# Designing a minibinder against an HK97 gp10 family phage protein

The target is an HK97 gp10 family phage protein from Caulobacteraceae.

Target sequence: MAKVTLYDGVLARIAADAGERGLRGALGKAETILKEDILRRPGSGKIYGKHQASAPGEPPAPDTNNLRSNTNADPNIREEGDDLVGRVVANAGYAEALEKGTERMAPRPFLGLLATDHTDDLRQAFIEGARD

Starting binder: DDEIDEEIEKLIDAFADTYGVNLDEEERKELRKALKALFKERDEDDTEEDIIKSLMSMNLGVDDDGNVVLEIYANKFIILAALAMLA

Backbone model:
């Protein structure tokens, strides 16, 4: 394994500083995509009164803003070995059921769409932040 | 291989100039190792784009409190290599 261990030196500082700025850029972009696009997409599924739900595979259609309000970037960026780790957290009781589905409901992914559909946008935001 | 080694030294020099640092021999050796590992794992057509694609990996999961979490990982060695490539 060609593993290199960074010590407390100038390279370690550059990596940590650039990585933190990069992750904050990526997390900010992820929040923007989630709150302004993914969680604002109108549903194309079943209609319940004035509300049109999302179809299977679509992100949850907007309703009460509760999911959007509770889906946020964690401000705490952690070091885990040679990695820096940022998180986007959906803190709503039904979030797992929506993202993964249940026995009776097909998935309505939203956080996962960042990883499948928006990777290049997040990488670009990372680079912009890391370079300053 | 000799062309790759020469390019690596140019990248280290550009990195040091861009970030305004004087790298001692041990620091140059560490950055050289990181860059060589990346080039050795990829052919020479694996460019800046492939290093950029390696900058972040993502994991979707559920935390101990039951929240759905997207984790974004960034490796410090790959960050250094990317900064050197972009320098």
């Amino acid at each position: 394994m060609a593993k290199v261990t960074l010590y407390d030196g100038v390279l370690a500082r550059i990596a940590a500083d650039a990585g933190e700025r990069g992750l904050r850029g990526a997390l900010g972009k992820a929040e923007t995509i989630l709150k302004e696009d993914i969680l604002r997409r109108p549903g194309s599924g079943k209609i319940y009164g004035k509300h049109q739900a999302s179809a299977p595979g679509e992100p949850p259609a907007p309703d009460t803003n509760n999911l959007r309000s509770n889906t946020n970037a964690d401000p705490n960026i952690r070091e885990e070995g040679d990695d820096l780790v940022g998180r986007v957290v959906a803190n709503a009781g039904y979030a797992e059921a929506l993202e993964k589905g249940t026995e009776r409901m097909a998935p309505r992914p939203f956080l996962g769409l960042l990883a499948t559909d928006h990777t290049d946008d997040l990488r670009q935001a990372f680079i912009e932040g890391a370079r300053d | 291989d000799d062309e790759i080694d020469e390019e690596i030294e140019k990248l280290i020099d550009a990195f040091a100039d861009t970030y305004g640092v004087n790298l001692d021999e041990e620091e140059r050796k560490e950055l050289r190792k990181a860059l060589k590992a990346l080039f050795k794992e990829r052919d020479e057509d694996d460019t800046e784009e492939d290093i950029i694609k390696s900058l972040m990996s993502m994991n979707l999961g559920v935390d101990d409190d039951g929240n759905v979490v997207l984790e974004i990982y960034a490796n410090k060695f790959i960050i250094l290599a990317a900064l050197a490539m972009l320098a």

All structures here are modelled, and every gain, loss or lack of change is computed rather than measured.

## 1. Y19F/K76M

Binder Tyr19 rests against target Ile14, while binder Lys76 forms a salt bridge with target Glu79. What happens without the hydroxyl and the charge?

Result: Predicted binding is unchanged, so the starting design remains the baseline. Phe19 still meets Ile14. Met76 loses the bridge but adds target Ala16, suggesting that nonpolar contact can compensate.

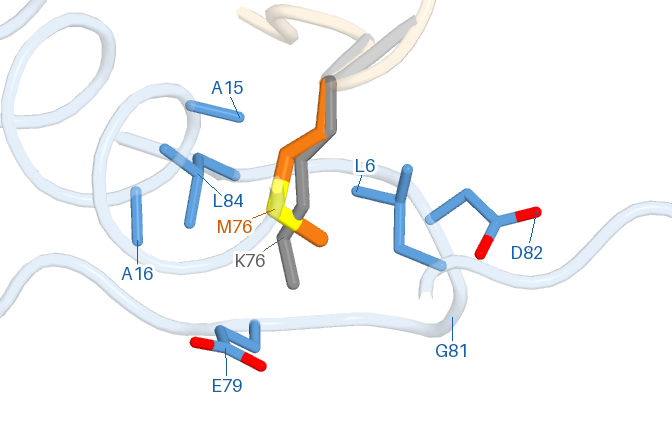
K76M near target Ala15, Ala16 and Glu79, with the old side chain gray, the new one orange and target residues blue. Throughout, dashed lines are the polar contacts of just the one model drawn; only those that persist from model to model count as bonds in the text.

## 2. K76L/L80M

Beside Lys76, binder Leu80 contacts target Leu6, Leu11, Ile14 and Ala15. How do these helix positions respond to leucine and methionine?

Result: The pair is predicted to be tolerated, and the baseline stays. Leu76 also trades the salt bridge for Ala16, while Met80 holds only Leu6 and Leu11. This patch seems to accept several greasy shapes.

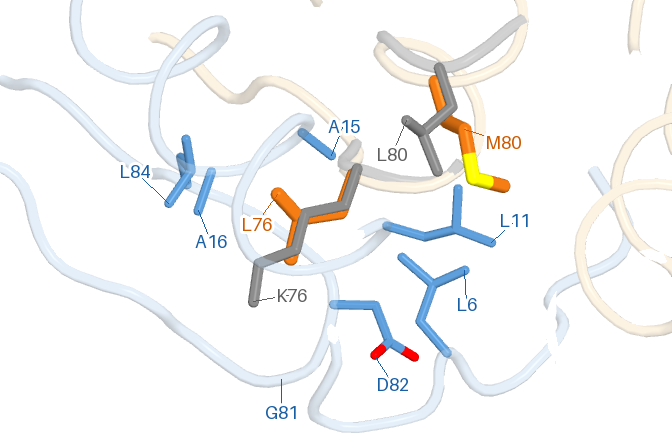
K76L/L80M among target Leu6, Leu11, Ala15 and Ala16.

## 3. V68P/F77Y

Binder Val68 pairs backbones with target Ala90, and binder Phe77 covers target Val4, Thr5, Leu6 and Asp82. What do proline and tyrosine do here?

Result: Predicted affinity holds level, leaving the baseline in place. Pro68 keeps the Ala90 hydrogen bond, presumably through its carbonyl. Tyr77 touches only Val4, so the phenylalanine's wider reach may matter little.

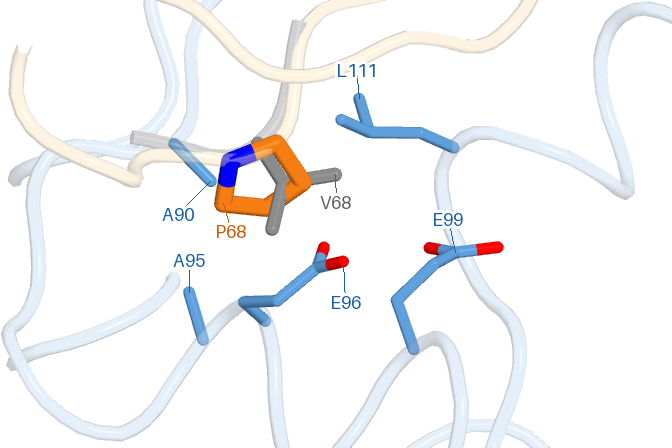
V68P beside target Ala90, Ala95 and Leu111.

## 4. L70V/Y73R/F77N

In the binder's second strand, Leu70 contacts target Leu114, and Tyr73 lies on target Asp83 and Val85. What follows from shortening one, charging the other and making binder Phe77 polar?

Result: The variant is predicted to bind as before and is not kept. Val70 shifts to target Leu111, Arg73 bridges to target Glu80 and Asp83, and Asn77 only grazes target Asp82. New charge pairs may offset lost packing.

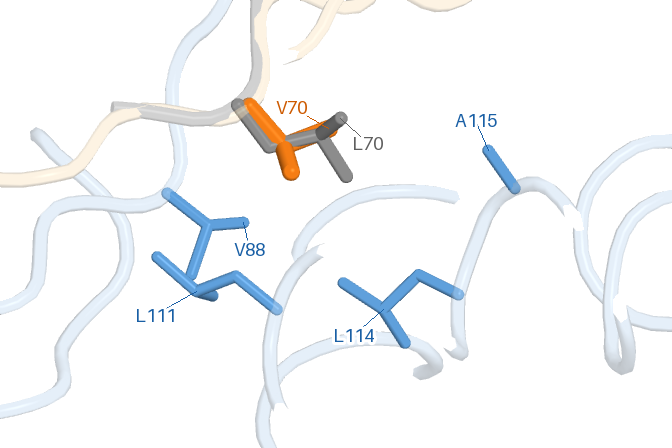
L70V near target Val88, Leu111 and Leu114.

## 5. N67M/V69A

Binder Asn67 touches target Val89 and Asn91, and binder Val69 touches target Arg87 and Val89. Does side-chain size matter along this strand?

Result: There is no predicted gain or loss, and the baseline stands. Met67 and Ala69 keep the same partners, which suggests a permissive surface.

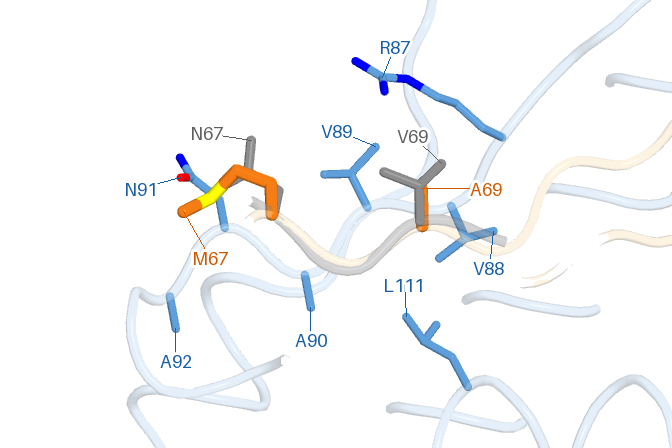
N67M/V69A against target Arg87, Val89 and Asn91.

## 6. K53D/E71Q

Binder Lys53 leans on target Arg123, and binder Glu71 forms a salt bridge with target Arg87. What if the first charge is reversed and the second removed?

Result: Predicted binding stays about the same, as does the baseline. Asp53 gains a bridge to Arg123, while Gln71 merely brushes Arg87. The two changes may cancel.

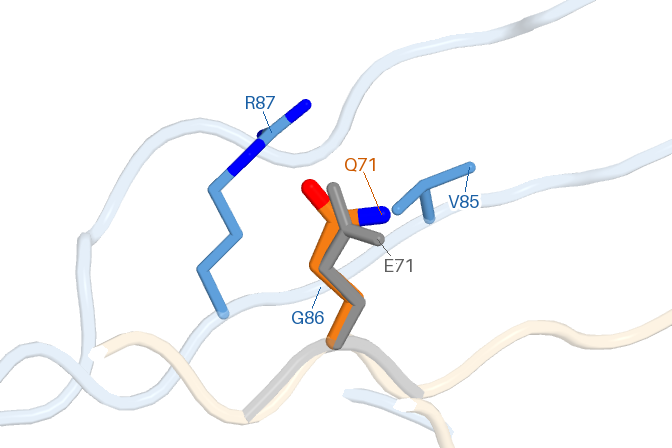
E71Q beside target Val85, Gly86 and Arg87.

## 7. A74S/F77L

Binder Ala74 contacts target Leu23 and Phe126 and pairs backbones with target Leu84. Binder Phe77 covers the target's N-terminal segment. How do serine and leucine compare?

Result: Predicted affinity increases, and this variant becomes the baseline. Ser74 keeps Leu84 and Phe126, Leu77 touches target Val4, and binder Glu30 gains a hydrogen bond to the backbone of target Tyr7. The N-terminal segment may settle better, but both mutated residues lose contacts, and neither can be credited alone.

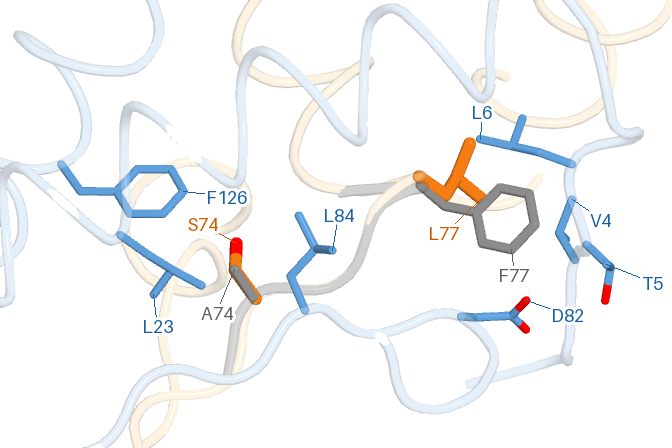
A74S/F77L with target Val4, Leu23, Leu84 and Phe126.

## 8. E27Q/L70R

Binder Glu27 touches target Val10, and binder Leu70 sits against target Leu114. What is the effect of an amide at the first and a long, charged side chain at the second?

Result: Both together are predicted to be tolerated, without displacing the baseline. Gln27 makes only glancing contact. Arg70 lies along target Leu111 and Leu114 and hydrogen-bonds to the Leu111 backbone, so its aliphatic stem probably stands in for leucine.

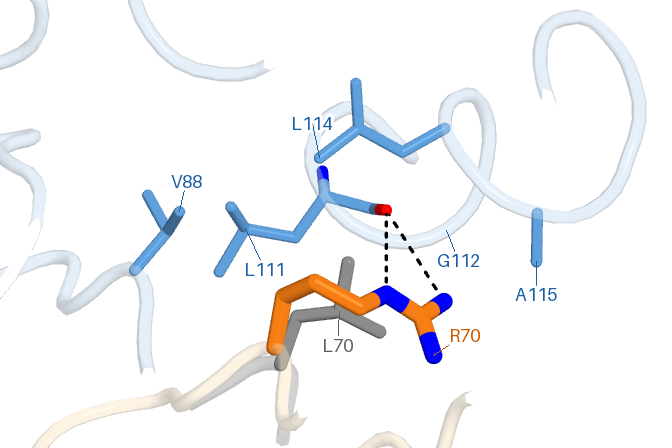
L70R beside target Leu111 and Leu114.

## 9. K33A/V68L/Y73R

Binder Lys33 now has no lasting contact, binder Val68 touches target Ala95, Glu96, Glu99 and Leu111, and binder Tyr73 lies on target Asp83 and Val85. What do alanine, leucine and arginine bring?

Result: Predicted binding is no stronger or weaker, so the baseline carries on. Ala33 skims target Val4, Leu68 adds target Phe110, and Arg73 again bridges to target Glu80 and Asp83. Extra contacts evidently need not mean a predicted gain.

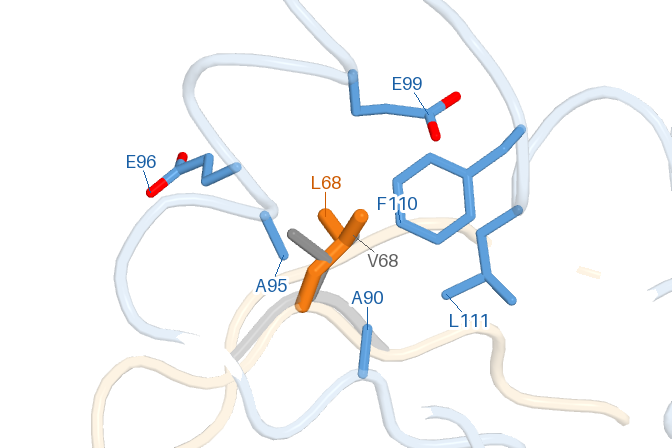
V68L among target Ala95, Glu99, Phe110 and Leu111.

## 10. L55V/K76L/I79W

Binder Leu55 contacts target Phe126 and Ile127, binder Ile79 also meets Phe126, and binder Lys76 bridges to target Glu79. What happens when bulk is redistributed and that charge removed?

Result: Predicted binding is much weaker, and the variant is dropped. Val55 loses Ile127, while Trp79 extends to target Ala15, Ala18, Gly19 and Ala130. Binder Glu30 loses its bond to target Tyr7. Since K76L appeared in a neutral variant, crowding by tryptophan or thinner packing by valine is the likelier cause.

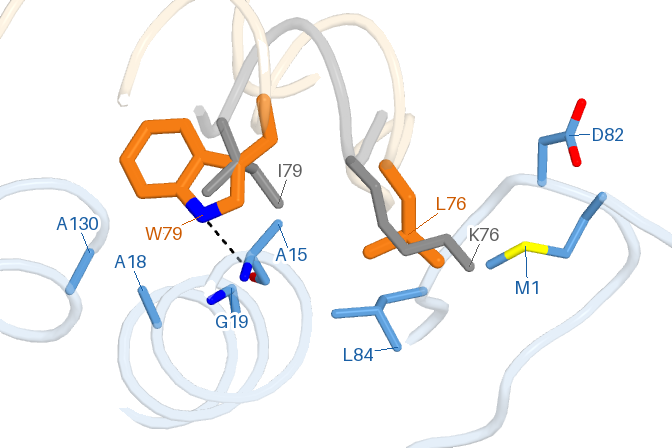
K76L/I79W near target Ala15, Ala18, Gly19 and Ala130.

## 11. L31A/I52V/L55Y

Binder Leu31 touches target Leu11, binder Ile52 holds target Arg123, and binder Leu55 lies on target Phe126 and Ile127. How does the binder fare with two smaller side chains and one larger?

Result: A large predicted loss leaves the baseline in place. Ala31 hardly reaches Leu11, and Val52 has no steady partner. Tyr55 keeps leucine's contacts and hydrogen-bonds to the Arg123 backbone. Lost packing or a poorly fitting ring could be responsible.

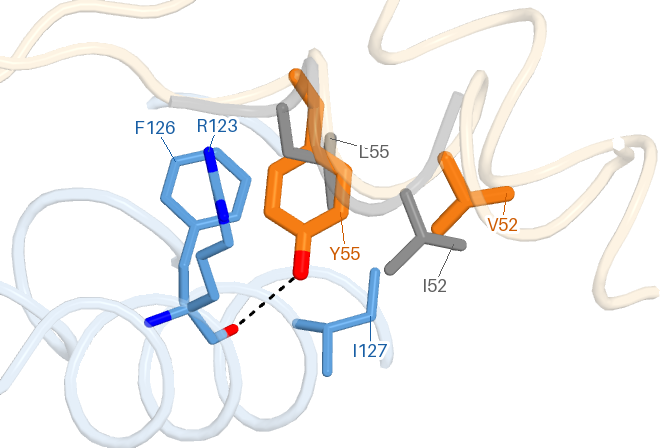
I52V/L55Y against target Arg123, Phe126 and Ile127.

## 12. A34I/V69A/I72F

Binder Ala34 grazes target Val4, binder Val69 touches target Arg87 and Val89, and binder Ile72 contacts target Leu23. What comes of enlarging positions 34 and 72 while trimming 69?

Result: The variant is predicted to bind better and becomes the baseline. Ile34 rests on Val4, and Ala69 keeps Val89. Phe72 reaches target Ala26, Leu27, Val88 and Leu122 while preserving its backbone bond to target Gly86. Filling this hydrophobic pocket is a plausible explanation, though the mutation is not tested alone.

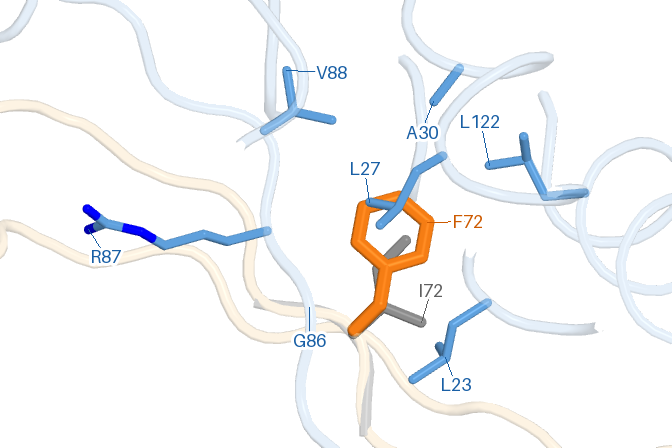
I72F among target Leu23, Leu27, Val88 and Leu122.

## 13. Y73R/A81V/A87P

Binder Tyr73 now touches only target Val85, while binder Ala81 and the terminal Ala87 have no steady partners. What do arginine, valine and proline change?

Result: Predicted affinity decreases sharply, and the baseline is retained. Arg73 forms its familiar bridges, and Val81 stays out of contact. Pro87 makes a backbone hydrogen bond to target Arg131, while binder Leu86 loses its own. The binder's last helix may be disturbed.

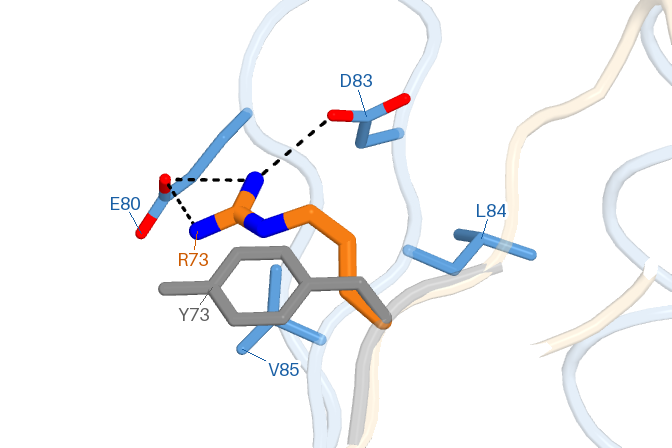
Y73R beside target Glu80, Asp83 and Val85.

## 14. K53E/Y73R/A87P

Binder Lys53 rests on target Arg123. What happens when glutamate replaces it, alongside the same mutations of binder Tyr73 and Ala87?

Result: This combination is predicted to be very damaging and is discarded. Glu53 makes a backbone hydrogen bond to Arg123 without a salt bridge, and Arg73 and Pro87 repeat their contacts. Neutral variants have carried Y73R, so suspicion falls on A87P. However, arginine might suit the present baseline less, and the contacts do not settle the question.

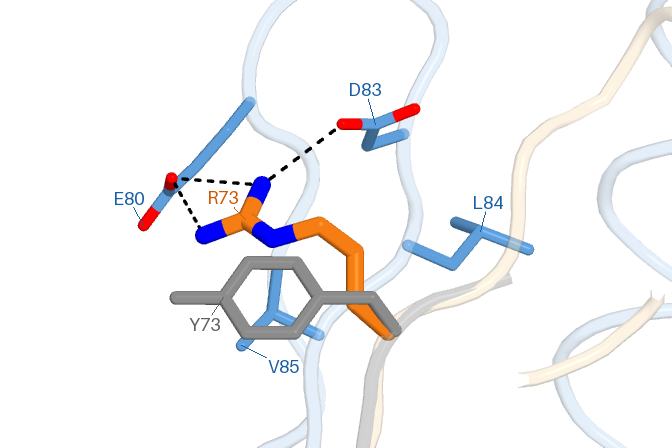
Y73R with target Glu80, Asp83 and Val85.

## 15. Y19Q/V62K

Binder Tyr19 has no steady contact in this baseline, and binder Val62 lies against target Glu96. How do glutamine and lysine perform?

Result: The pair is predicted to be advantageous and becomes the baseline. Gln19 touches target Ile14, Lys62 forms a salt bridge with Glu96, and nearby binder Asp64 gains one with target Arg78. Better charge matching around this turn may contribute, although Gln19 could share the credit.

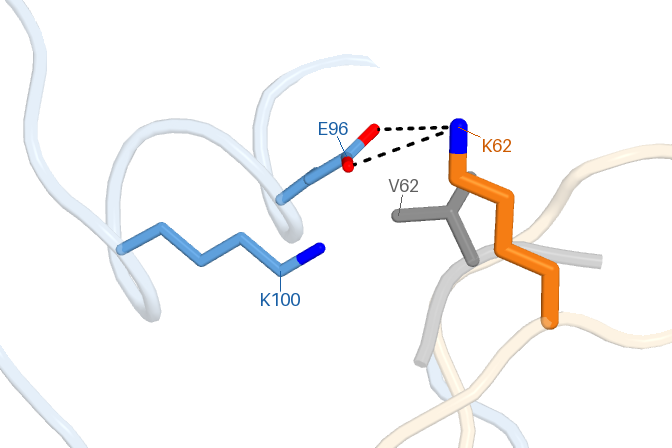
V62K near target Glu96 and Lys100.

## 16. F15Y/K62F/D63L

Binder Phe15 contacts target Leu11 and Ile14, binder Lys62 bridges to target Glu96, and binder Asp63 touches target Val89. What if the first gains a hydroxyl and the other two become hydrophobic?

Result: The variant is predicted to bind far worse and is set aside. Tyr15 loses Leu11, Phe62 lies on target Glu96, Glu99 and Lys100, and Leu63 makes only faint contact. The bridges from binder positions 62 and 64 both disappear, suggesting that greasy side chains suit this charged surface poorly.

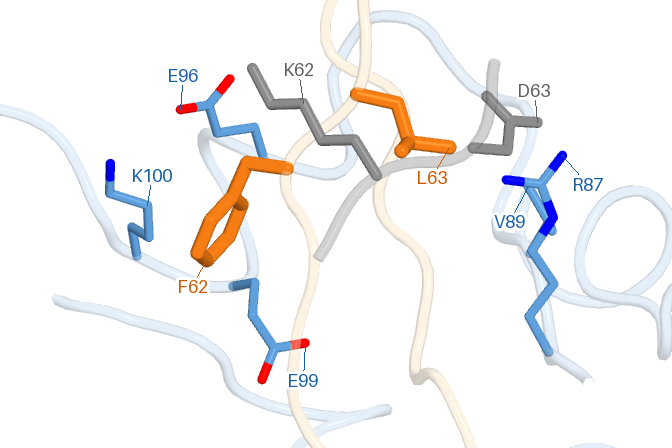
K62F/D63L near target Arg87, Val89, Glu96 and Lys100.

## What the predictions favor

Variant 15 is the best overall. It carries Y19Q/A34I/V62K/V69A/I72F/A74S/F77L and is predicted to bind far better than the starting design.

Final binder: DDEIDEEIEKLIDAFADTQGVNLDEEERKELRKILKALFKERDEDDTEEDIIKSLMSMNLGKDDDGNVALEFYSNKLIILAALAMLA

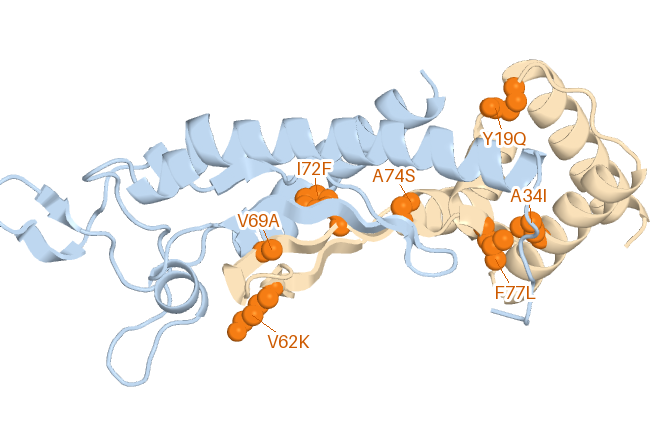
The final complex, with the target pale blue, the binder pale orange and side chains that differ from the start as orange spheres.

The predictions favor a binder strand whose positions 68, 70, 72 and 74 pair backbones with target Ala90, Val88, Gly86 and Leu84. Side chains at 67 to 70 can vary, while the best designs place an aromatic ring at 72, toward target Leu27 and Leu122, and a small serine at 74.

Around that strand, the models favor medium-sized hydrophobic residues: binder Leu55 and Ile79 on target Phe126, and Ile34 and Leu77 on target Val4. Binder Phe15 and Leu80 cover target Leu11. At the charged edge, the best design sets binder Lys62 against target Glu96 and binder Asp64 against target Arg78, whereas added bridges at 73 bring no evident predicted benefit.

The large predicted losses argue against resizing binder position 55, trimming 31 and 52, or introducing tryptophan at 79, proline at 87, tyrosine at 15 or greasy residues at 62 and 63. Each warning comes from combined mutations, so the individual culprits remain uncertain.